An asparagine on a helix of the target offers a polar foothold among leucine, isoleucine and valine side chains, and takes hydrogen bonds from two helices of a 90-residue minibinder. The target is a DesT tetracyclin repressor-like C-terminal domain-containing protein from Mycobacteroides. All structures here are modeled, so every effect on binding is a prediction rather than a measurement.

Target sequence: MTRGLASTDPAVREILDSNRAVVTEHTLKRIVSGTPTPAQRMIARAWVVYIVDMCMAWLTDSIVDRAELRDLLIRSYDALSGVITDIGSA

Starting binder: DRDKERNYFLAFLALALAIEVLIRKAPKGKVFAPTKKRKKIKKKIDRVWEAAEKEFSRVEDKDGEDDEEVAEEIAEIAAEIASKIIDELQ

The predicted pose of the binder on its target:
Amino acid sequence: MTRGLASTDPAVREILDSNRAVVTEHTLKRIVSGTPTPAQRMIARAWVVYIVDMCMAWLTDSIVDRAELRDLLIRSYDALSGVITDIGSA
Amino acid sequence: DRDKERNYFLAFLALALAIEVLIRKAPKGKVFAPTKKRKKIKKKIDRVWEAAEKEFSRVEDKDGEDDEEVAEEIAEIAAEIASKIIDELQ
């Protein structure tokens, strides 16, 4: 039960998750004007994990150039912001 | 405004990616060693985030600068910090 160990070691995953949470919390602070709801926090966290994985994949196999990656990241931020705003206005 | 928010997102994402690379490329014996070494790594990561937040807050608190100029300076600082972290990985 030791396959994929870097991503499955609880202590390492905690460090990586905490690191990703910093980005998530700063993003929520900029998008949400009050206390984020649990749903808003969940969605933001999932999107940041997705974007970090995309960037890590890019570092391994750069099928787009850096400018294209930056554009994709900006579009991903806009999508994240829109979803979070939409569920907050309900 | 939106450009400033996008630059914050990209800056914090860049820092998170640099830390992800550091953790993933470190030999498992150095990252997954006894609790004492893991706490040292966590402490270094916390110091990086603390330093970044101080630099970003310093630039954001500048009076007389428009939002676009502040956003550009924040992005340059994040790029510089990320570059230094990447250099340490090599």
């Amino acid at each position: 039960m030791t396959r994929g160990l870097a991503s499955t070691d609880p202590a390492v995953r905690e460090i990586l998750d905490s690191n990703r949470a910093v980005v998530t919390e700063h993003t929520l602070k900029r998008i949400v004007s009050g206390t984020p709801t649990p749903a808003q926090r969940m969605i933001a966290r999932a999107w940041v994990v997705y974007i970090v994985d995309m960037c890590m994949a890019w570092l391994t196999d750069s099928i787009v150039d850096r400018a294209e990656l930056r554009d994709l990241l900006i579009r991903s931020y806009d999508a994240l912001s829109g979803v979070i705003t939409d569920i907050g206005s309900a | 405004d939106r450009d400033k928010e996008r630059n914050y997102f990209l800056a914090f994402l860049a820092l998170a990616l640099a830390i992800e690379v550091l953790i993933r490329k470190a030999p498992k014996g150095k990252v997954f060693a006894p609790t004492k070494k893991r706490k040292k790594i966590k402490k270094k990561i916390d110091r990086v985030w603390e330093a970044a937040e101080k630099e970003f807050s310093r630039v954001e608190d500048k009076d007389g600068e428009d939002d676009e100029e502040v956003a550009e300076e924040i992005a340059e600082i994040a790029a510089e910090i990320a570059s230094k972290i990447i250099d340490e990985l090599q």

That asparagine is the target's Asn19, and its partners are the binder's Trp49 and the backbone of its Ala16. The binder's first helix makes most of the remaining contacts. Each variant is compared with the parent sequence, the best design up to that point.

L13D/I23F is predicted to weaken binding. In the parent sequence, binder Leu13 rests on target Ile51 and Leu73, and binder Ile23 on target Ile15 and Leu16. The variant cannot be placed reliably. Putting a carboxylate among hydrocarbons is a likely cost, though the bulkier phenylalanine may also contribute.

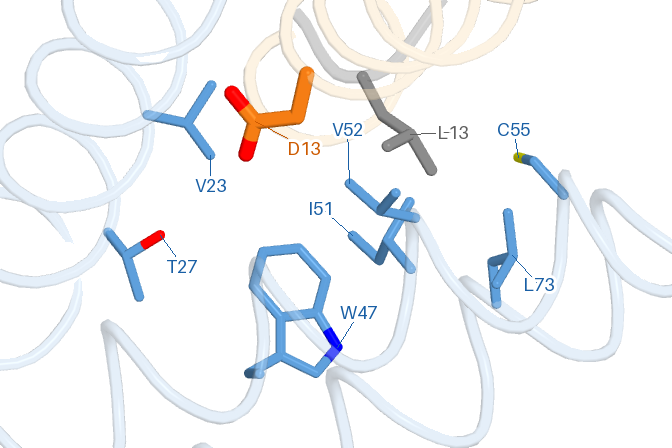
L13D near target Ile51, Val52 and Leu73, with the old side chain gray, the new one orange and target residues blue. The close-ups each come from a single predicted structure, whose polar contacts are dashed; the text goes by what most predictions agree on, which may be fewer bonds.

F9Y/L10F/K42R scores below the parent sequence. Binder Phe9 originally meets target Tyr77, Leu10 fits against target Arg70, Leu73 and Ile74, and Lys42 only grazes target Ser18. No dependable arrangement emerges for the variant. An added hydroxyl and a new ring may crowd the first helix's footing, but their effects cannot be separated.

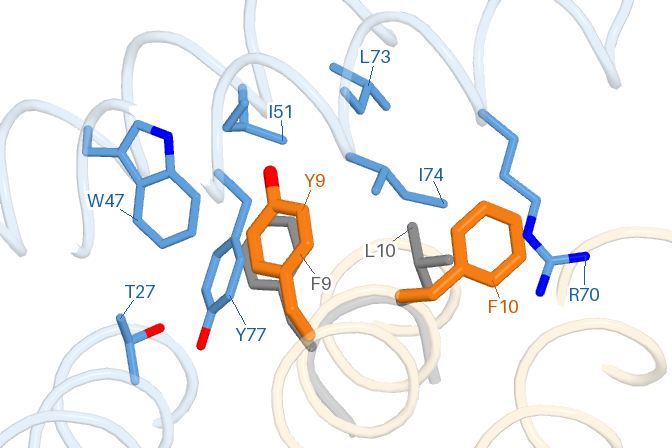
F9Y and L10F beside target Arg70, Leu73, Ile74 and Tyr77.

F9I alone is computed to be unfavorable. It removes the binder ring that lies against target Tyr77, and the binding mode becomes uncertain. Since isoleucine is also hydrophobic, the site probably depends on the shape or reach of phenylalanine.

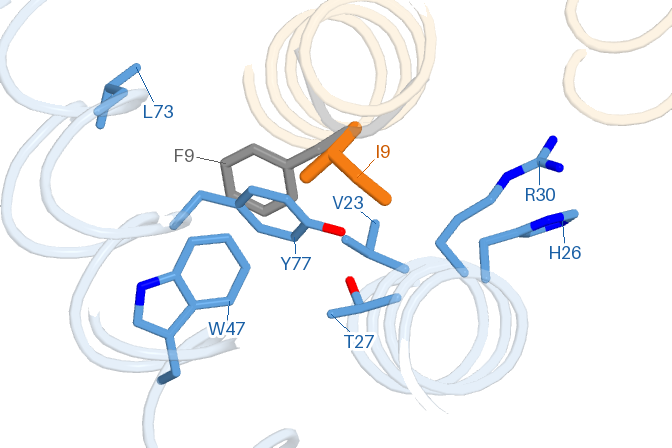
F9I among target Thr27, Leu73 and Tyr77.

F32T is expected to reduce affinity. Phe32 extends from a binder loop to cover target Val12, whereas the threonine variant has no well-defined position on the target. A short, partly polar side chain presumably makes a poor cover for this nonpolar patch.

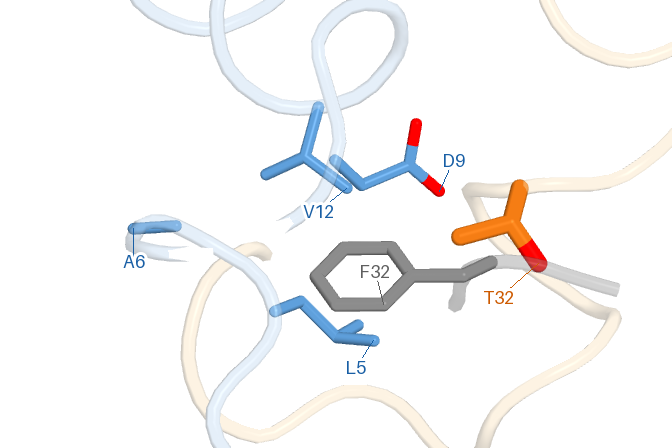
F32T near target Leu5, Asp9 and Val12.

L13H/K42R also scores below the parent sequence. Histidine replaces the leucine facing target Ile51 and Leu73, arginine replaces the lysine skimming target Ser18, and no trustworthy complex results. Polarity at binder position 13 is the more plausible cause, although neither edit is tested alone.

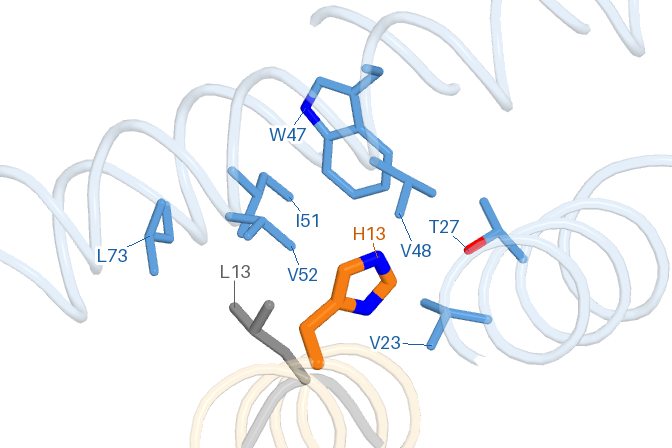
L13H surrounded by target Val23, Ile51, Val52 and Leu73.

For R24Y/E53G, the prediction is weaker binding. Binder Arg24 sits near the like charge of target Arg20, while binder Glu53 touches and hydrogen-bonds to target His26. The variant's contacts are unresolved. Any relief of repulsion may be outweighed by glycine, which gives up a side chain and tends to loosen helices.

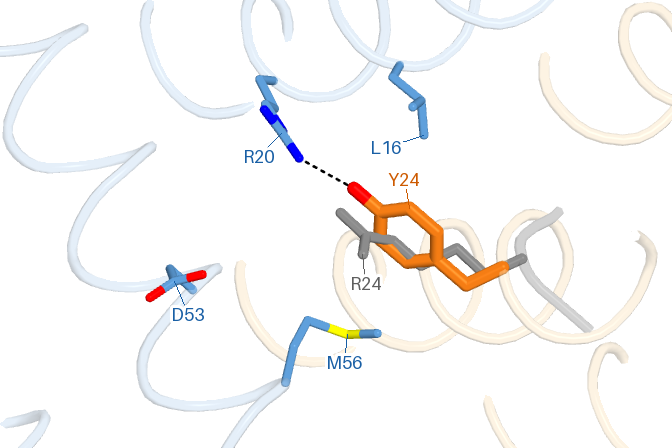
R24Y beside target Leu16, Arg20 and Met56.

F12Q/E20T/E53Q is computed to be unfavorable. Binder Phe12 and Glu53 both lean on target His26, and binder Glu20 forms a salt bridge with target Arg20 while touching Leu16 and Val52. The variant finds no convincing placement. Threonine cannot supply that ion pair, and glutamine offers less nonpolar surface than phenylalanine, so either loss could matter.

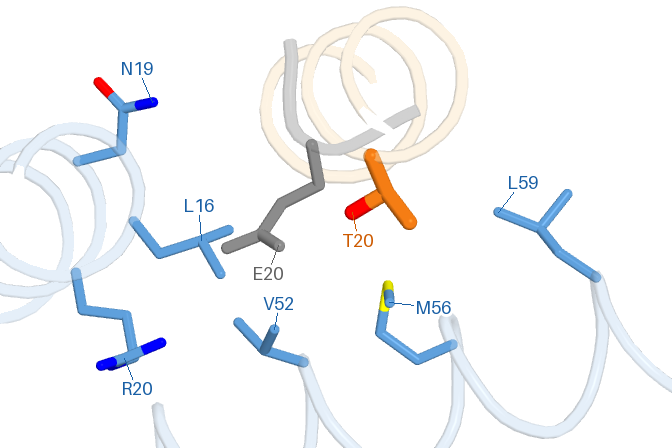
E20T near target Leu16, Arg20 and Val52.

F12L/I19V/E53L is predicted to strengthen binding and becomes the parent sequence. Binder Leu12 keeps the contact with target His26 and also reaches Val23, while binder Val19 stays against target Asn19. Binder Leu53 still touches target His26 but gives up the hydrogen bond. Aliphatic packing around this histidine seems to suffice, though the credit belongs to the three edits together.

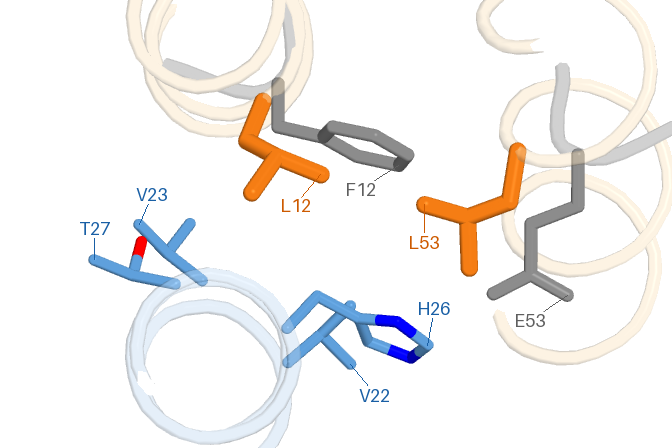
F12L and E53L with target Val22, Val23 and His26.

L17V/V21M is expected to enhance affinity and is carried forward. Binder Leu17 touches target Val52 and Cys55, and the smaller valine retains only Cys55. Binder Met21 preserves valine's contact with target Met56 and extends to Leu59. Elsewhere, binder Leu13 gains target Val52 and Cys55, and binder Arg24 leaves target Met56. The pair appears to redistribute bulk so that the helix seats better.

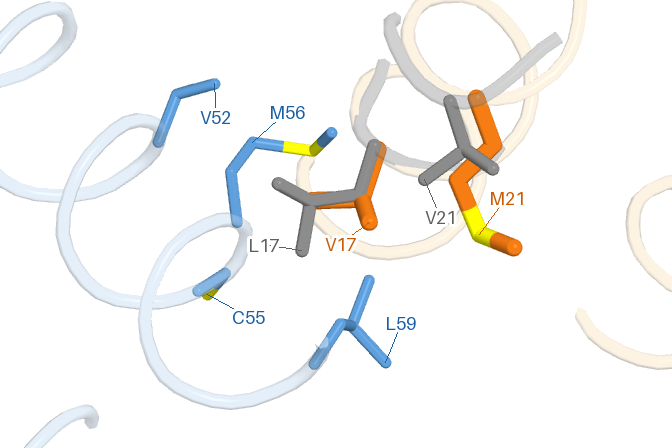
L17V and V21M along target Val52, Cys55, Met56 and Leu59.

L12F/L13K/K42Y scores far below the parent sequence. Before the edits, binder Leu13 nestles among target Ile51, Val52, Cys55 and Leu73, Leu12 meets target Val23 and His26, and Lys42 brushes target Ser18. Afterward, no reliable complex is modeled. Burying lysine's charge is the likeliest problem, consistent with the aspartate and histidine variants, but the companion edits may add to it.

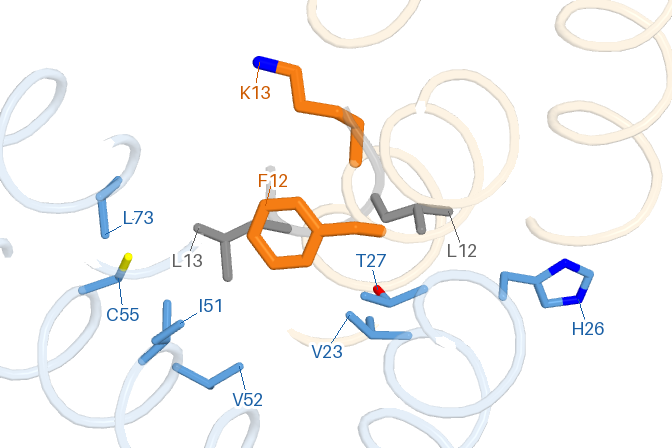
L13K and L12F, with the variant laid onto the earlier design's pose, near target His26, Ile51, Cys55 and Leu73.

R2K leaves predicted binding about the same and is not kept. Binder Arg2 pairs with target Asp78, whereas lysine finds no lasting partner. This salt bridge near the chain's end seems to be worth little, perhaps because binder Arg6 also engages that aspartate.

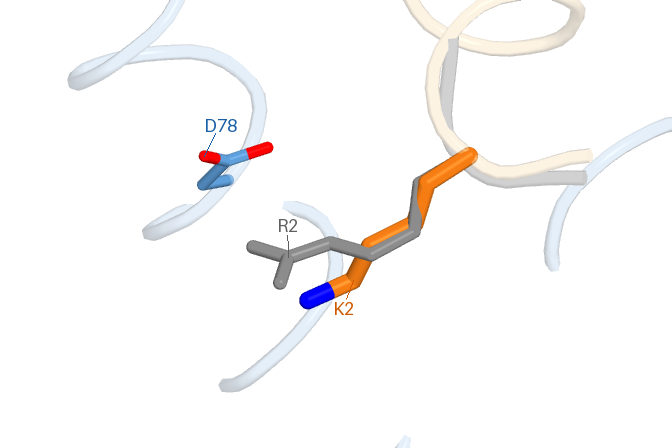
R2K near target Asp78.

A16F is predicted to weaken binding greatly. The backbone of binder Ala16 hydrogen-bonds to target Asn19, and with phenylalanine the model settles on no clear arrangement. Where the main chain comes this close to the target, there is probably no room for a ring.

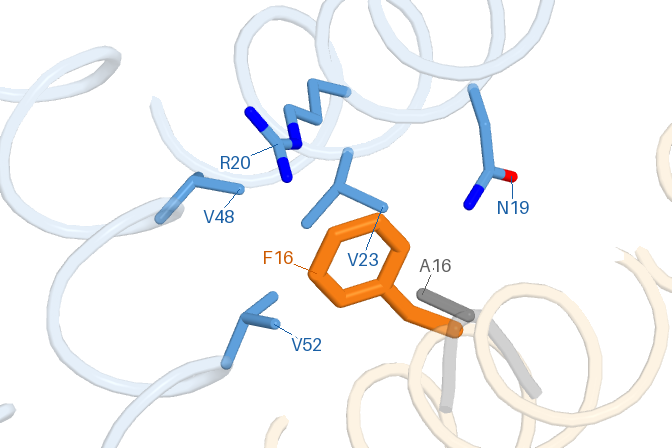
A16F among target Asn19, Arg20, Val23 and Val52.

P34T is computed to be favorable and joins the parent sequence. Neither proline nor threonine at this binder loop position touches the target consistently, so the contacts do not explain the gain.

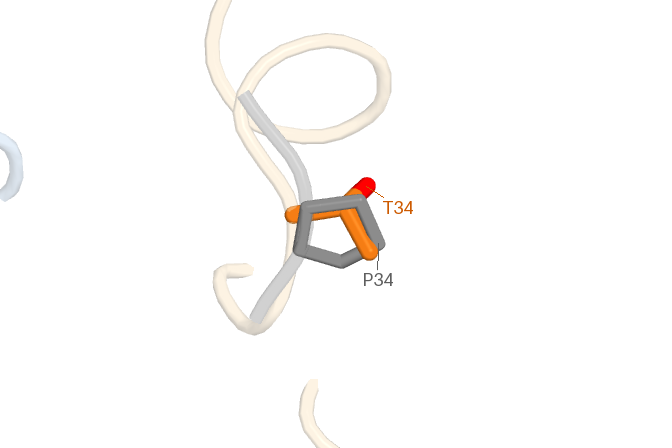
P34T, with no target residue close enough to be drawn.

P27A/E68D scores above the parent sequence and is retained. Binder Ala27 reaches target Val12, where proline had no stable contact, while position 68 in the third helix stays out of the interface. Binder Glu20 loses its contact with target Val52. Replacing proline may let the end of the first helix settle onto the target, although that edit is not isolated.

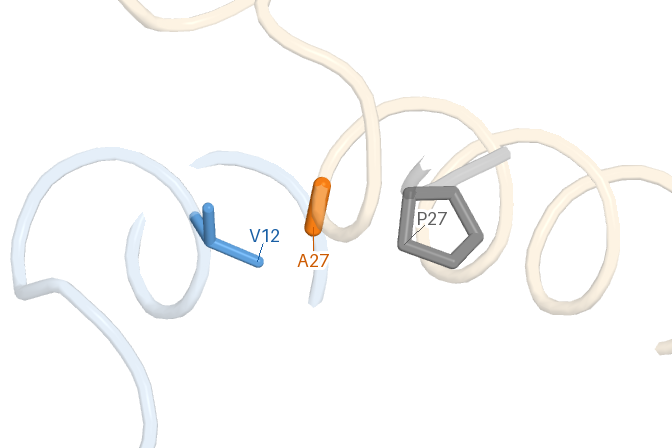
P27A beside target Val12, with the old binder laid onto the new pose.

A16G/F32L makes no clear difference to expected affinity, so the parent sequence stands. Binder Gly16 preserves the backbone hydrogen bond to target Asn19. Binder Leu32 holds target Val12 but lets go of Ala11 and Ile15, and binder Arg38 picks up target Ile15. Both edits may be tolerated, or their effects may offset each other.

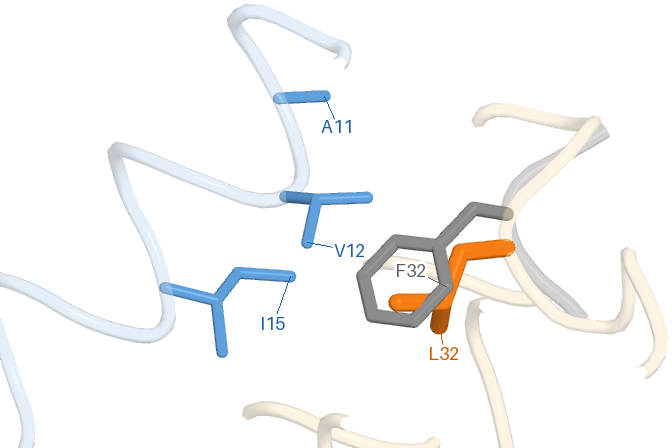
F32L against target Ala11, Val12 and Ile15.

R6H/A11V/A75E is expected to reduce affinity sharply. Binder His6 still lies against target Ile74 and Tyr77, but trades arginine's salt bridge to Asp78 for packing and a hydrogen bond. Binder position 11 remains without a steady partner, and binder Glu75 gains a salt bridge to target Arg70. Elsewhere, binder Phe9 loses target Thr27 and Ile51. That loss and the missing charge at position 6 may outweigh several new contacts, including an ion pair between binder Arg38 and target Asp9, though no single edit can be blamed.

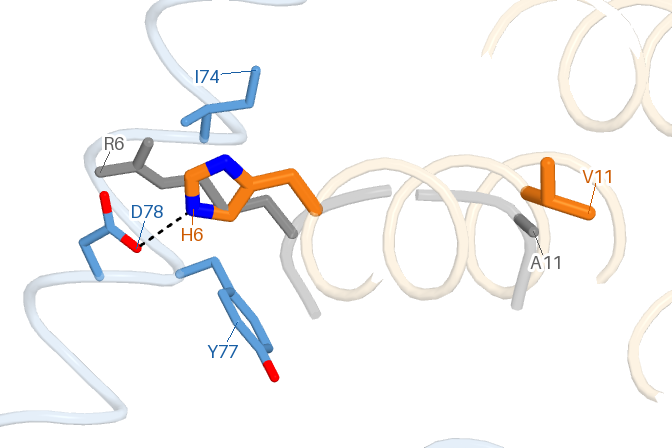
R6H and A11V, with target Ile74, Tyr77 and Asp78.

The best design overall carries F12L/L17V/I19V/V21M/P27A/P34T/E53L/E68D. It scores far above the starting binder, and its interface is modeled with confidence.

Final binder: DRDKERNYFLALLALAVAVEMLIRKAAKGKVFATTKKRKKIKKKIDRVWEAALKEFSRVEDKDGEDDDEVAEEIAEIAAEIASKIIDELQ

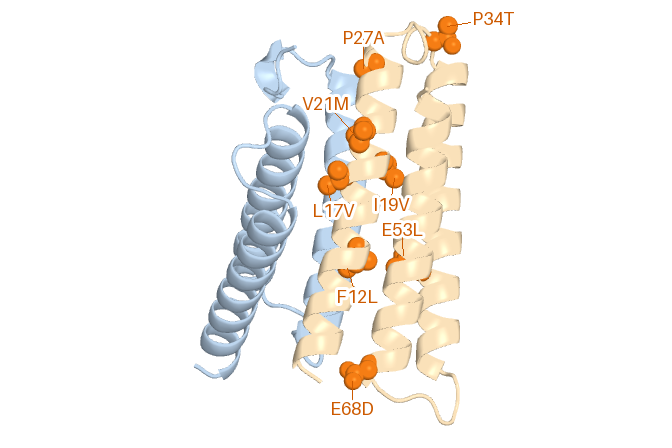
The final complex, with the target pale blue, the binder pale orange and side chains that differ from the start as orange spheres.

Against this target, the predictions favor a helix with a closely fitted hydrophobic face. On the binder, that means phenylalanine at position 9 for target Tyr77, leucine at 10 for target Leu73 and Ile74, and leucine at 13 for the patch around target Ile51. Position 16 is best kept small, so that its backbone can join binder Trp49 in holding target Asn19.

Around this center, the favored combinations place leucines at binder positions 12 and 53 against target His26, and pair valine at 17 with methionine at 21 along target Cys55, Met56 and Leu59. Alanine at 27 and a sizable hydrophobic residue at 32 cover target Val12. Threonine at 34 is preferred to proline for reasons that remain unclear.

Charge is favored where it has a partner: binder Arg6 with target Asp78, Glu20 with target Arg20, and Glu5 and Glu60 with target Arg30, although none of these is tested alone. The predictions argue directly against isoleucine at 9, a ring at 16 and threonine at 32. From combined edits, they also discourage polar or charged residues at 13 and giving up the salt bridges at 6 and 20.